Engineer: A lone arginine sits among the lysines, acidic residues and hydrophobic side chains of this site on a Pseudomonas DNA-binding protein. The binder is an antibody Fv.

The target sequence is: MSSTQANFVTHPSKNGRDAHNLSSLMERLTTLISRDLARMDNDADIQSLASLTDDQLLLEVISKSATLRSAMDERQLKKELRRAKAKQEFYEDLKEFGGTVKAKDAAVLLNATRQTVNNHIKNGKLIGIKDGTDYLIPAFQFLETGKVNHLEEILGLMSKCAPITQCSFFMASMVDEGKPYEARISVLRRGPTQQELDYIKRDAKLLLSHTAS

The starting design is: VH: EVQLQESGPSLVKPSQTLSLTCSVTGDSVKDNIWSWIRKFPGNKLEYMGYIMPTGVTYYHPSLKSRISITRDTSKNQHYLQLSSVTTEDTATYYCANGELEYWGEGTLVTVSA VL: DIVLTQSPATLSVTPGDSVSLSCRASQSVGSYLHWYQQKSHESPRLLIKYASQSMSGIPSRFSGSGSGTDFTLSINSVETEDFGMYFCQQDYDNPDTFGGGTKLEIK

Here is the predicted structure of the unmutated complex.
Amino acid sequence: MSSTQANFVTHPSKNGRDAHNLSSLMERLTTLISRDLARMDNDADIQSLASLTDDQLLLEVISKSATLRSAMDERQLKKELRRAKAKQEFYEDLKEFGGTVKAKDAAVLLNATRQTVNNHIKNGKLIGIKDGTDYLIPAFQFLETGKVNHLEEILGLMSKCAPITQCSFFMASMVDEGKPYEARISVLRRGPTQQELDYIKRDAKLLLSHTAS
Amino acid sequence: EVQLQESGPSLVKPSQTLSLTCSVTGDSVKDNIWSWIRKFPGNKLEYMGYIMPTGVTYYHPSLKSRISITRDTSKNQHYLQLSSVTTEDTATYYCANGELEYWGEGTLVTVSA
Amino acid sequence: DIVLTQSPATLSVTPGDSVSLSCRASQSVGSYLHWYQQKSHESPRLLIKYASQSMSGIPSRFSGSGSGTDFTLSINSVETEDFGMYFCQQDYDNPDTFGGGTKLEIK
């Protein structure tokens, strides 16, 4: 009998009406989520959720909650979950290659204006991933001075591919005798041999042919 | 826990060079963007510039001829130098990370004869 | 430089009042506008990033809204600990710029 009874008095001030409504909504959401989490079968499911990013955690919890409430749209929920996991995995992979920079910072790296950066993205000379009203720009595209060599030419061979596909191409490994050895972007950054460059260009052309459905 | 602390002289004479050190704990200087900001009397904040993980710098155009931001990754420190100071450079100087989420405590630098 | 104009310059209120602080940008900054609190003898504290995203540990009475050129920081039921300076900052384009600040003071 050691619990301290705290007097949780919350009352609306004359300007607190919106805070009261938000507090009620937050309490309702917390209750729904707590009930659905309590129905999970084991600690491995809980540990798996705990390792997710905040965005992915939110989507996973919502998906599981909706599945528990209705089986009728399970296929749609699984599709959305797969999309969220793929997106999260992509950004985790991208972190290993330096993550992203903002357009203003890319302008500094190129010794150019923000408008020049935006124009390069629009013209396919630089990869930019649309995030709201601006771009997230993969950092692997830059050296200490300017862009990675051959970047614009190779992007031109993939001009119809989505930005995420273009990033994945550069992050994927070169292959020698069936064995992966080094990411394409890493080869480009260190200075490729002519043979390595020719293979990268060939693979870029094949990627466009494969995805032209 | 990222923590930043500015250090350096509190009084500098006109025409001299202001030199400040930012010591960082809980994060790596080599892996992040690090910024300098100053607050003038009258509560005006001015973003001075930053240094990227690559070593590339950006400086406010009004300071570009006088400012240098450098780092020593082995000491986990970054530095501000502002040359040819005048009394108009009297301000509280802050170091911060690139997203301006973590700030040092600030150090008041007075430029006076 | 993108100019951020904050209004009012000073706002005198009684604890319990709700207030709105304005920040207007000289050109669109999208959602790249952030709000800071600075109390006497303290460093700036990031309250709201990207116009409306509250930082961890910020009381729920603080909220941000707006996009483009017009932004608002709202404080519902001001508490005595909220008095101090409030700044907006943009990082859409270099150089980063700050507004002139709004002083929130006790009436």
């Amino acid at each position: 009998m050691s619990s301290t009874q705290a007097n949780f008095v919350t009352h609306p001030s004359k300007n607190g009406r919106d805070a009261h409504n938000l507090s009620s909504l937050m309490e309702r959401l917390t209750t729904l989520i707590s009930r659905d989490l309590a129905r999970m079968d084991n600690d491995a499911d809980i540990q798996s959720l705990a390792s997710l990013t905040d965005d992915q955690l939110l989507l996973e919890v919502i998906s599981k909650s909706a599945t528990l409430r209705s089986a009728m749209d399970e296929r749609q929920l699984k599709k959305e979950l797969r999309r969220a996991k793929a997106k999260q995995e992509f950004y985790e992979d991208l972190k290993e290659f330096g993550g992203t920079v903002k357009a203003k910072d890319a302008a500094v790296l190129l010794n150019a204006t923000r408008q020049t950066v935006n124009n390069h993205i629009k013209n396919g000379k630089l990869i930019g991933i649309k995030d709201g009203t601006d771009y997230l720009i993969p950092a692997f595209q830059f050296l200490e001075t300017g862009k990675v060599n051959h970047l614009e030419e190779i992007l031109g061979l993939m001009s119809k591919c989505a930005p995420i596909t273009q990033c994945s191409f550069f992050m994927a490994s070169m292959v020698d005798e069936g064995k992966p050895y080094e990411a394409r972007i890493s080869v480009l950054r260190r200075g490729p041999t002519q043979q390595e460059l020719d293979y990268i260009k060939r693979d870029a052309k094949l990627l466009l042919s494969h995805t032209a459905s | 826990e990222v923590q930043l602390q500015e250090s350096g002289p509190s009084l500098v004479k006109p025409s001299q060079t202001l030199s400040l050190t930012c010591s960082v704990t809980g994060d790596s200087v080599k892996d992040n963007i690090w910024s300098w900001i100053r607050k003038f009397p009258g509560n005006k904040l001015e973003y001075m510039g930053y240094i990227m993980p690559t070593g590339v710098t950006y400086y406010h155009p009004s300071l570009k001829s006088r400012i240098s931001i450098t780092r020593d990754t082995s000491k986990n420190q970054h530095y501000l130098q502002l040359s040819s100071v005048t009394t108009e450079d009297t301000a509280t100087y802050y170091c911060a990370n690139g997203e301006l989420e973590y700030w040092g405590e600030g150090t008041l630098v007075t430029v006076s004869a | 430089d993108i100019v951020l104009t904050q209004s009012p310059a000073t706002l005198s209120v009684t604890p319990g009042d709700s207030v709105s602080l304005s920040c207007r940008a000289s050109q669109s900054v999208g959602s790249y506008l952030h709000w800071y609190q600075q109390k006497s003898h303290e460093s700036p504290r990031l309250l709201i990033k990207y116009a409306s995203q509250s930082m961890s540990g910020i009381p729920s009475r603080f909220s941000g809204s707006g996009s483009g050129t017009d932004f608002t920081l709202s404080i519902n039921s001001v508490e005595t600990e909220d008095f101090g300076m409030y700044f907006c900052q943009q990082d859409y384009d270099n150089p980063d710029t700050f507004g002139g600040g709004t002083k929130l003071e006790i009436k």

How do they meet?

Analyst: Structures and outcomes alike are computed here, with no experiment behind any verdict. Numbering runs sequentially along each chain. That arginine, the target's Arg114, lies against light-chain Tyr92 and Asp93. Light-chain Asp91 and Asp96 form salt bridges with the target's Lys102 and Lys104. Heavy-chain CDR-H2 covers the target's helical Asp105, Val108 and Leu109. Each mutant is built on and compared with the incumbent, the best design so far.

Engineer: What does light-chain D96L do?

Analyst: It is predicted to be strongly deleterious. Asp96 in CDR-L3 pairs with the target's Lys104, and with leucine there the complex has no reliable pose. Leucine is similar in size but uncharged, so it probably leaves the lysine without a partner.

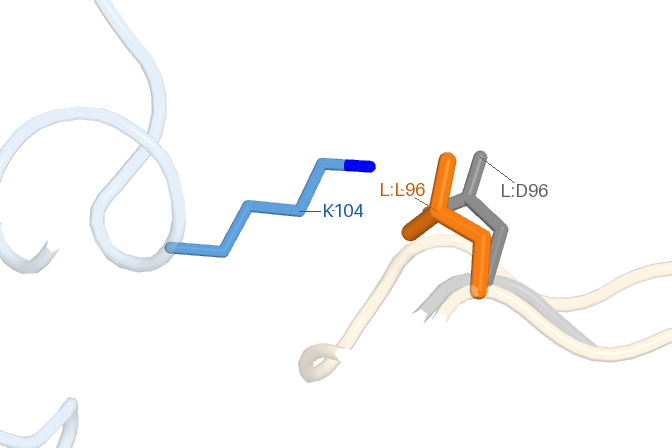
Light-chain D96L beside target Lys104, with the old side chain gray, the new one orange and target residues blue. These views use one predicted model apiece and draw its polar contacts as dashes; the discussion ignores those that don't recur across predictions.

Engineer: And heavy-chain I33L with light-chain Y92F/D93L?

Analyst: This mutant is also predicted to be strongly deleterious. Heavy-chain Ile33 only grazes the target's Asp105, but light-chain Tyr92 hydrogen-bonds to Arg114 through both side chain and backbone, and Asp93 rests against it. No dependable pose remains. Removing a hydroxyl and a negative charge beside an arginine could be costly, though the substitutions cannot be judged separately.

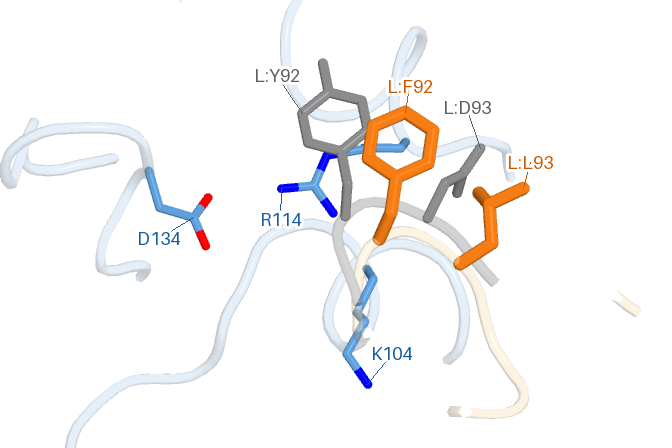
Light-chain Y92F/D93L with target Lys104, Arg114 and Asp134.

Engineer: What about light-chain S31R/Y92W/N94F?

Analyst: The prediction is strongly deleterious, with the binding mode left uncertain. Ser31 brushes the target's Thr133, Tyr92 holds Arg114, and Asn94 lies lightly against Lys104 and Val108. Every replacement is bulkier, so crowding is a possible cause.

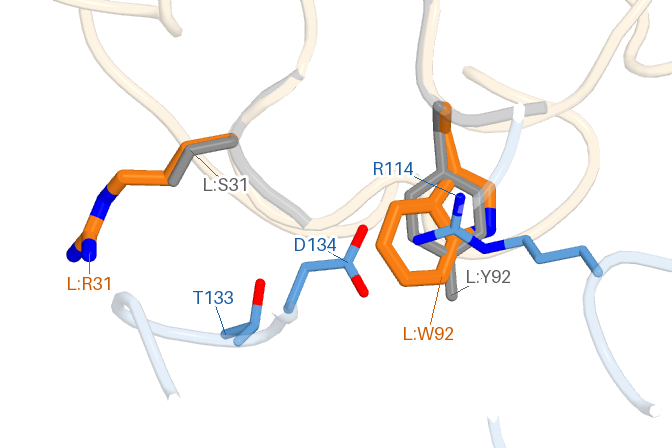
Light-chain Y92W and S31R with target Arg114, Thr133 and Asp134.

Engineer: Suppose the only substitution is light-chain N94Y.

Analyst: Even alone, it is predicted to be strongly deleterious. Asparagine makes only glancing contact with the target's Lys104 and Val108, yet tyrosine leaves no convincing pose. I infer that there is little room for a ring here: a sparse contact does not imply empty space.

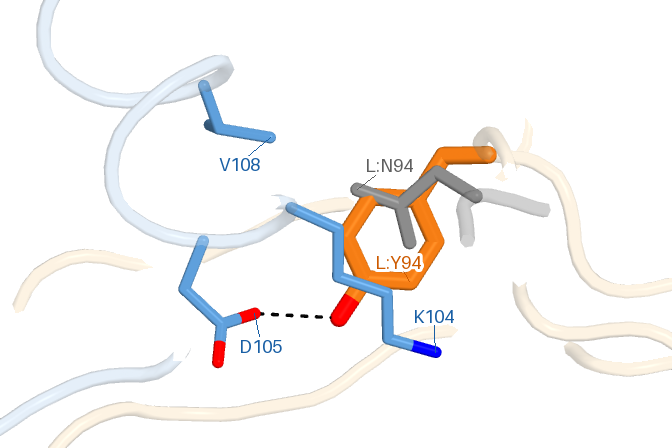
Light-chain N94Y with target Lys104, Asp105 and Val108.

Engineer: How does heavy-chain Y58R fare with light-chain G30E/S31T?

Analyst: Together they are predicted to be strongly deleterious. Heavy-chain Tyr58 packs against the target's Val108, while the two CDR-L1 residues skim Thr133. The mutant cannot be placed with confidence. Arginine may be a poor neighbour for valine, but replacing glycine could also strain the light-chain loop.

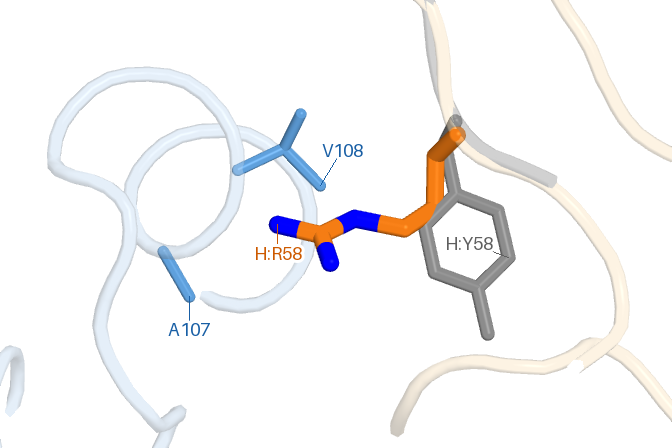
Heavy-chain Y58R with target Ala107 and Val108.

Engineer: What happens with heavy-chain P53Q?

Analyst: It is predicted to be beneficial, and becomes the incumbent. The CDR-H2 proline has no stable target contact, whereas glutamine hydrogen-bonds to the backbone of the target's Gly98 and Thr100. An exposed loop backbone suits a long side chain that can both donate and accept hydrogen bonds, which plausibly explains the gain.

The pose also shifts. Heavy-chain Ile33 and Tyr50 now pack against Asp105, and light-chain Tyr32 gains a hydrogen bond to Arg114 as Tyr92 loses its side-chain bond there.

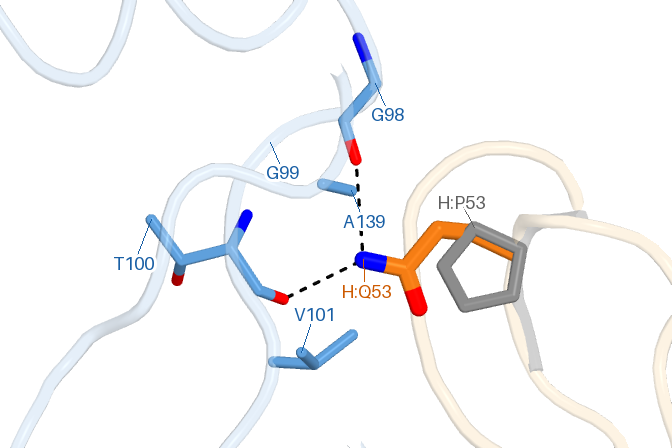
Heavy-chain P53Q with target Gly98, Gly99, Thr100, Val101 and Ala139.

Engineer: And heavy-chain E99Y?

Analyst: That substitution is predicted to be neutral, so it is not kept. The CDR-H3 glutamate hardly reaches the target's Lys102, while tyrosine packs against it and hydrogen-bonds to Asp105. Heavy-chain Asp31 gains contact with Lys95, but heavy-chain Tyr50 stops packing on Asp105. The gains and the loss may cancel.

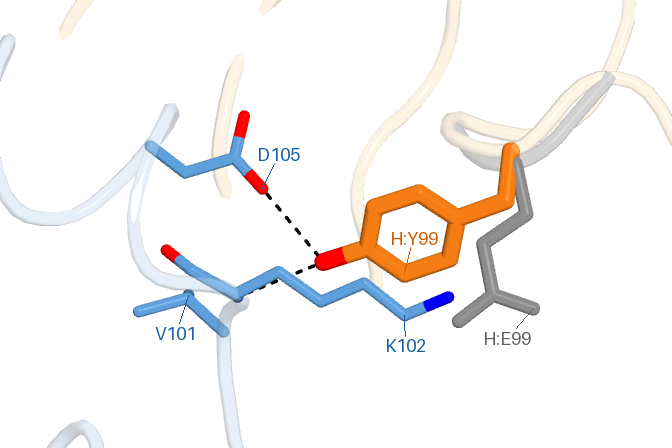
Heavy-chain E99Y with target Val101, Lys102 and Asp105.

Engineer: What comes of light-chain Y32R/Y50R/N94R?

Analyst: The set is predicted to be strongly deleterious. In the incumbent, Tyr32 packs and hydrogen-bonds among the target's Arg114, Thr133 and Asp134, Tyr50 leans on Thr133, and Asn94 on Lys104. The arginines yield no trustworthy pose. So much positive charge near the target's Lys102, Lys104 and Arg114 probably causes repulsion.

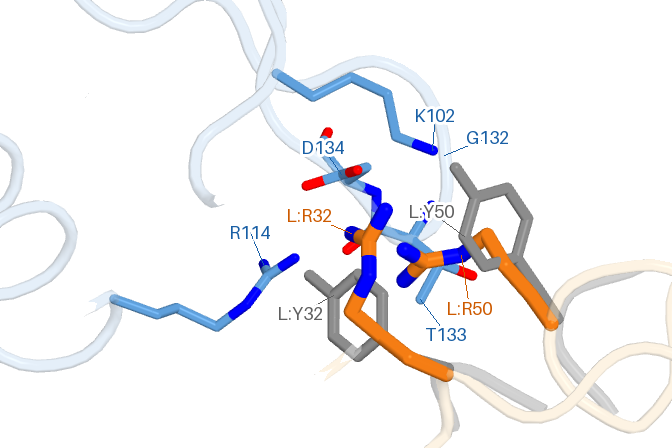
Light-chain Y32R/Y50R with target Lys102, Arg114, Gly132, Thr133 and Asp134.

Engineer: Consider heavy-chain V56T/G98N with light-chain Y32D.

Analyst: Strongly deleterious is the prediction, and the pose is unresolved. Heavy-chain Val56 packs against the target's Leu109, and heavy-chain Gly98 has no regular target contact. Light-chain Tyr32 bonds to Asp134, which an aspartate might repel. Added polarity beside Leu109 or lost flexibility in CDR-H3 could matter too.

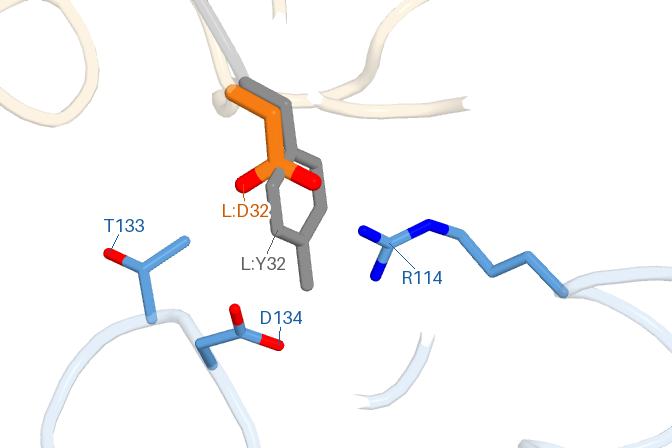
Light-chain Y32D with target Arg114, Thr133 and Asp134.

Engineer: What about heavy-chain Y50H/M52L with light-chain Y32N?

Analyst: This combination is predicted to be strongly beneficial, and takes over as incumbent. Heavy-chain His50 keeps tyrosine's hydrogen bond and packing with the target's Asp105. Leu52 still covers Asp105 and Leu109 but gives up methionine's contact with Val108. Light-chain Asn32 keeps only Asp134 among tyrosine's partners, and its neutral amide can bond there without adding charge.

As the pose shifts, heavy-chain Val56 reaches Glu144, the light-chain Ser31 backbone bonds to Thr133, and light-chain Asn94 bonds to the Lys104 backbone. Lost are the contacts of heavy-chain Ile33 with Asp105, light-chain Tyr50 with Thr133, and the light-chain Asp91 backbone with Arg114. More compact side chains may let the Fv seat better, but none can be credited individually.

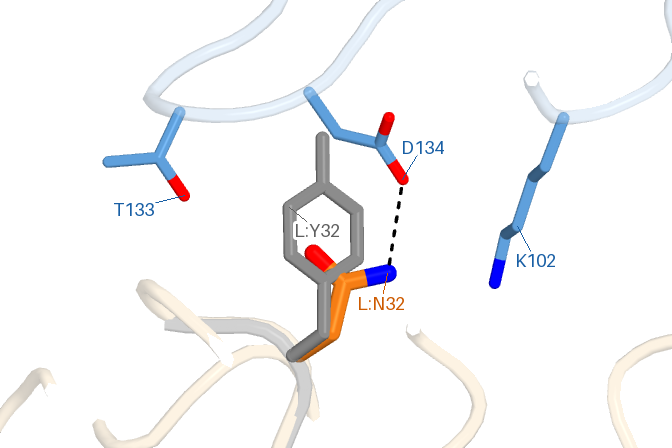
Light-chain Y32N with target Lys102, Thr133 and Asp134.

Engineer: And heavy-chain D31R/E99Y with light-chain Y50N?

Analyst: These are predicted to be beneficial, and all carry forward in the new incumbent. Heavy-chain Asp31 only brushes the target's Lys95 and Gly98, whereas arginine forms a salt bridge with Glu96. Tyr99, replacing a glutamate without lasting contacts, hydrogen-bonds to Thr100 and packs against Lys102 and Leu136. Light-chain position 50 trades a hydrogen bond to Lys102 for one to Asp131.

Heavy-chain Ile33 gains packing on Val101, and Gln53 on Gly98 and Ala139, while light-chain Asn94 loses its bond to the Lys104 backbone. E99Y alone is neutral in the earlier background, so the benefit may come from its companions or from its different placement here.

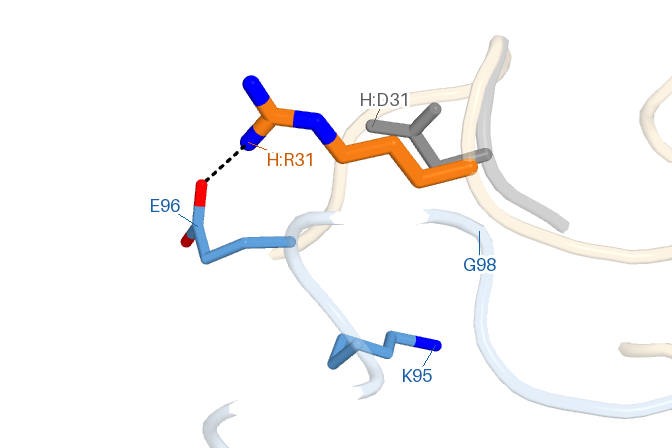
Heavy-chain D31R with target Lys95, Glu96 and Gly98.

Engineer: What does light-chain G30D do?

Analyst: It is predicted to be neutral, and the incumbent stays. Aspartate packs against the target's Thr133, which glycine scarcely meets, but neighbouring light-chain Ser31 loses a hydrogen bond to that threonine. It looks like an even trade.

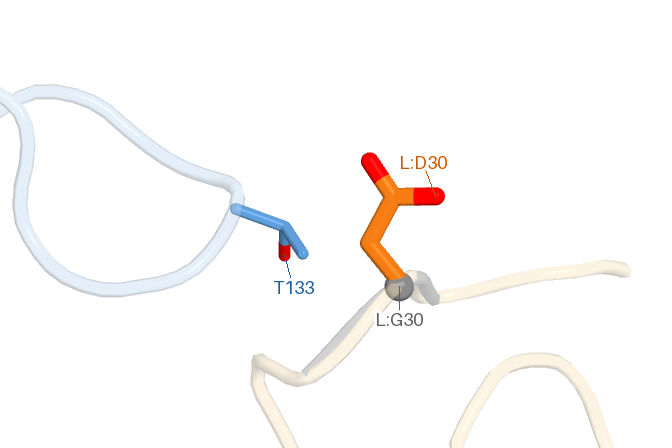
Light-chain G30D with target Thr133.

Engineer: And heavy-chain V56P?

Analyst: The prediction is neutral, so valine remains. Proline packs against the target's Leu109 and Glu144 just as valine does. Heavy-chain Leu52 gains Val108, and Thr54 exchanges packing on Leu109 for a bond to the Leu143 backbone. Either small nonpolar residue seems adequate.

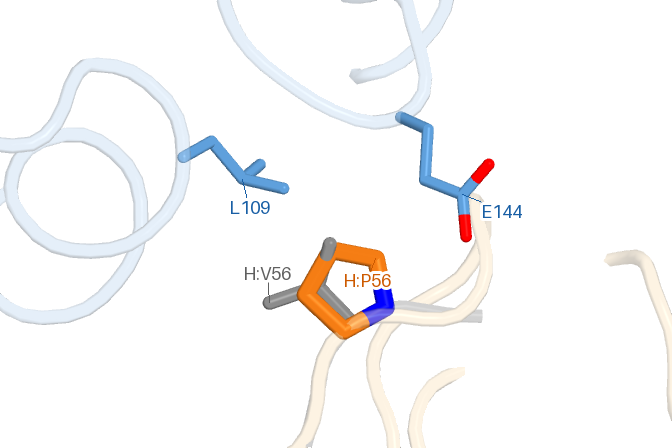
Heavy-chain V56P with target Leu109 and Glu144.

Engineer: How about heavy-chain L52M/T54I with light-chain S31E?

Analyst: That mutant is predicted to be deleterious. Heavy-chain Met52 regains the target's Val108, and Ile54 adds Glu144 to threonine's contacts with Leu109, Phe142 and Leu143. Light-chain Glu31 keeps the backbone bond to Thr133 but replaces serine's side-chain hydrogen bonds with packing. Those lost bonds, or a negative charge near an acidic stretch, may outweigh the extra packing, though the cause is not isolated.

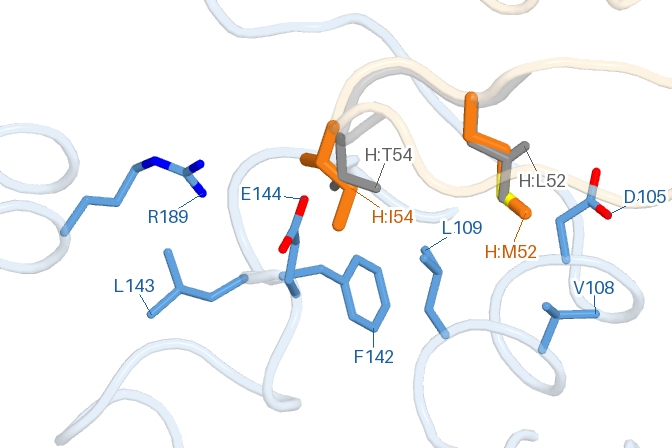
Heavy-chain T54I and L52M with target Asp105, Val108, Leu109, Phe142, Leu143, Glu144 and Arg189.

Engineer: What about heavy-chain Y58R/Y99P with light-chain N50D?

Analyst: They are predicted to be strongly deleterious. Heavy-chain Arg58 packs on the target's Val108, which tyrosine now only grazes, but Pro99 loses tyrosine's hold on Thr100, Lys102 and Leu136, and Ile33 leaves Val101. Light-chain Asp50 forms a salt bridge with Lys102, and Asn32 also bonds to that lysine. However, Asp50 now sits close to the like-charged Asp131, asparagine's former partner. That repulsion and the lost CDR-H3 contacts are likely causes.

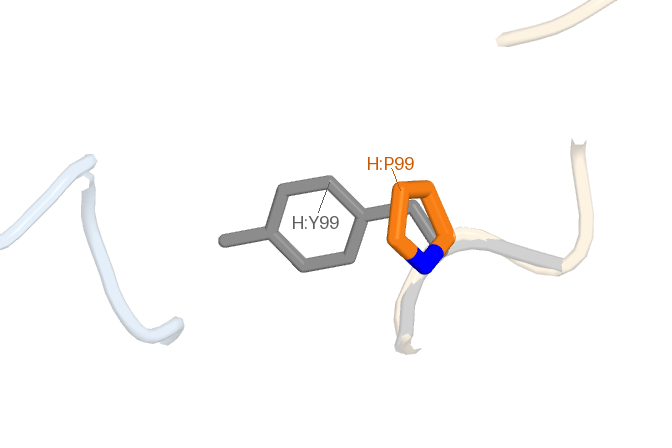
Heavy-chain Y99P, with no target residue near enough to be drawn.

Engineer: Which design comes out best overall?

Analyst: The incumbent with heavy-chain D31R/Y50H/M52L/P53Q/E99Y and light-chain Y32N/Y50N. It is predicted to be far better than the start, with a confidently modelled interface.

Its sequence is: VH: EVQLQESGPSLVKPSQTLSLTCSVTGDSVKRNIWSWIRKFPGNKLEYMGHILQTGVTYYHPSLKSRISITRDTSKNQHYLQLSSVTTEDTATYYCANGYLEYWGEGTLVTVSA VL: DIVLTQSPATLSVTPGDSVSLSCRASQSVGSNLHWYQQKSHESPRLLIKNASQSMSGIPSRFSGSGSGTDFTLSINSVETEDFGMYFCQQDYDNPDTFGGGTKLEIK

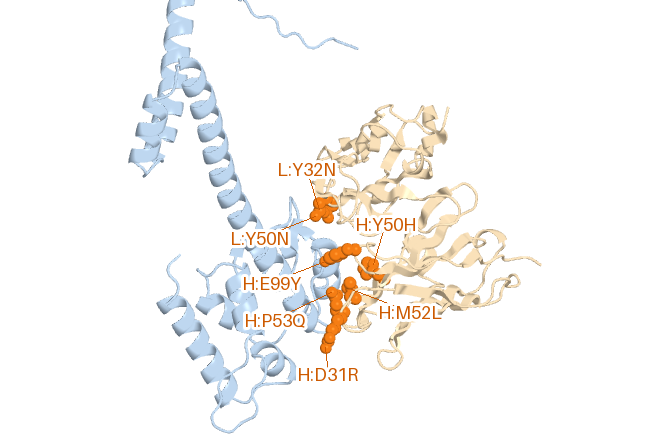
The final complex, with the target pale blue, the binder pale orange and side chains that differ from the start as orange spheres.

Engineer: So what does this target want from a binder?

Analyst: The predictions favor acidic light-chain residues at 91 and 96, facing the target's Lys102 and Lys104, with Tyr92 against Arg114. Small neutral polar residues at light-chain 31, 32, 50 and 94 suit Thr133, Asp134, Asp131 and the Lys104 helix, respectively.

On the heavy chain, they favor Gln53 for the target's Gly98 and Thr100 backbone, His50 for Asp105, Arg31 for Glu96, and Tyr99 across Thr100, Lys102 and Leu136. Compact residues at 52, 54 and 56 cover the hydrophobic patch around Leu109. Of these favored residues, only heavy-chain Gln53 and light-chain Asp96 and Asn94 are singled out by lone substitutions that change the outcome.

The predictions disfavor removing the charge at light-chain 96 or placing a ring at light-chain 94. Less certainly, they warn against clustering arginines near the target's basic residues, putting carboxylates beside Asp131 or Asp134, and trading hydrogen bonds for bulk.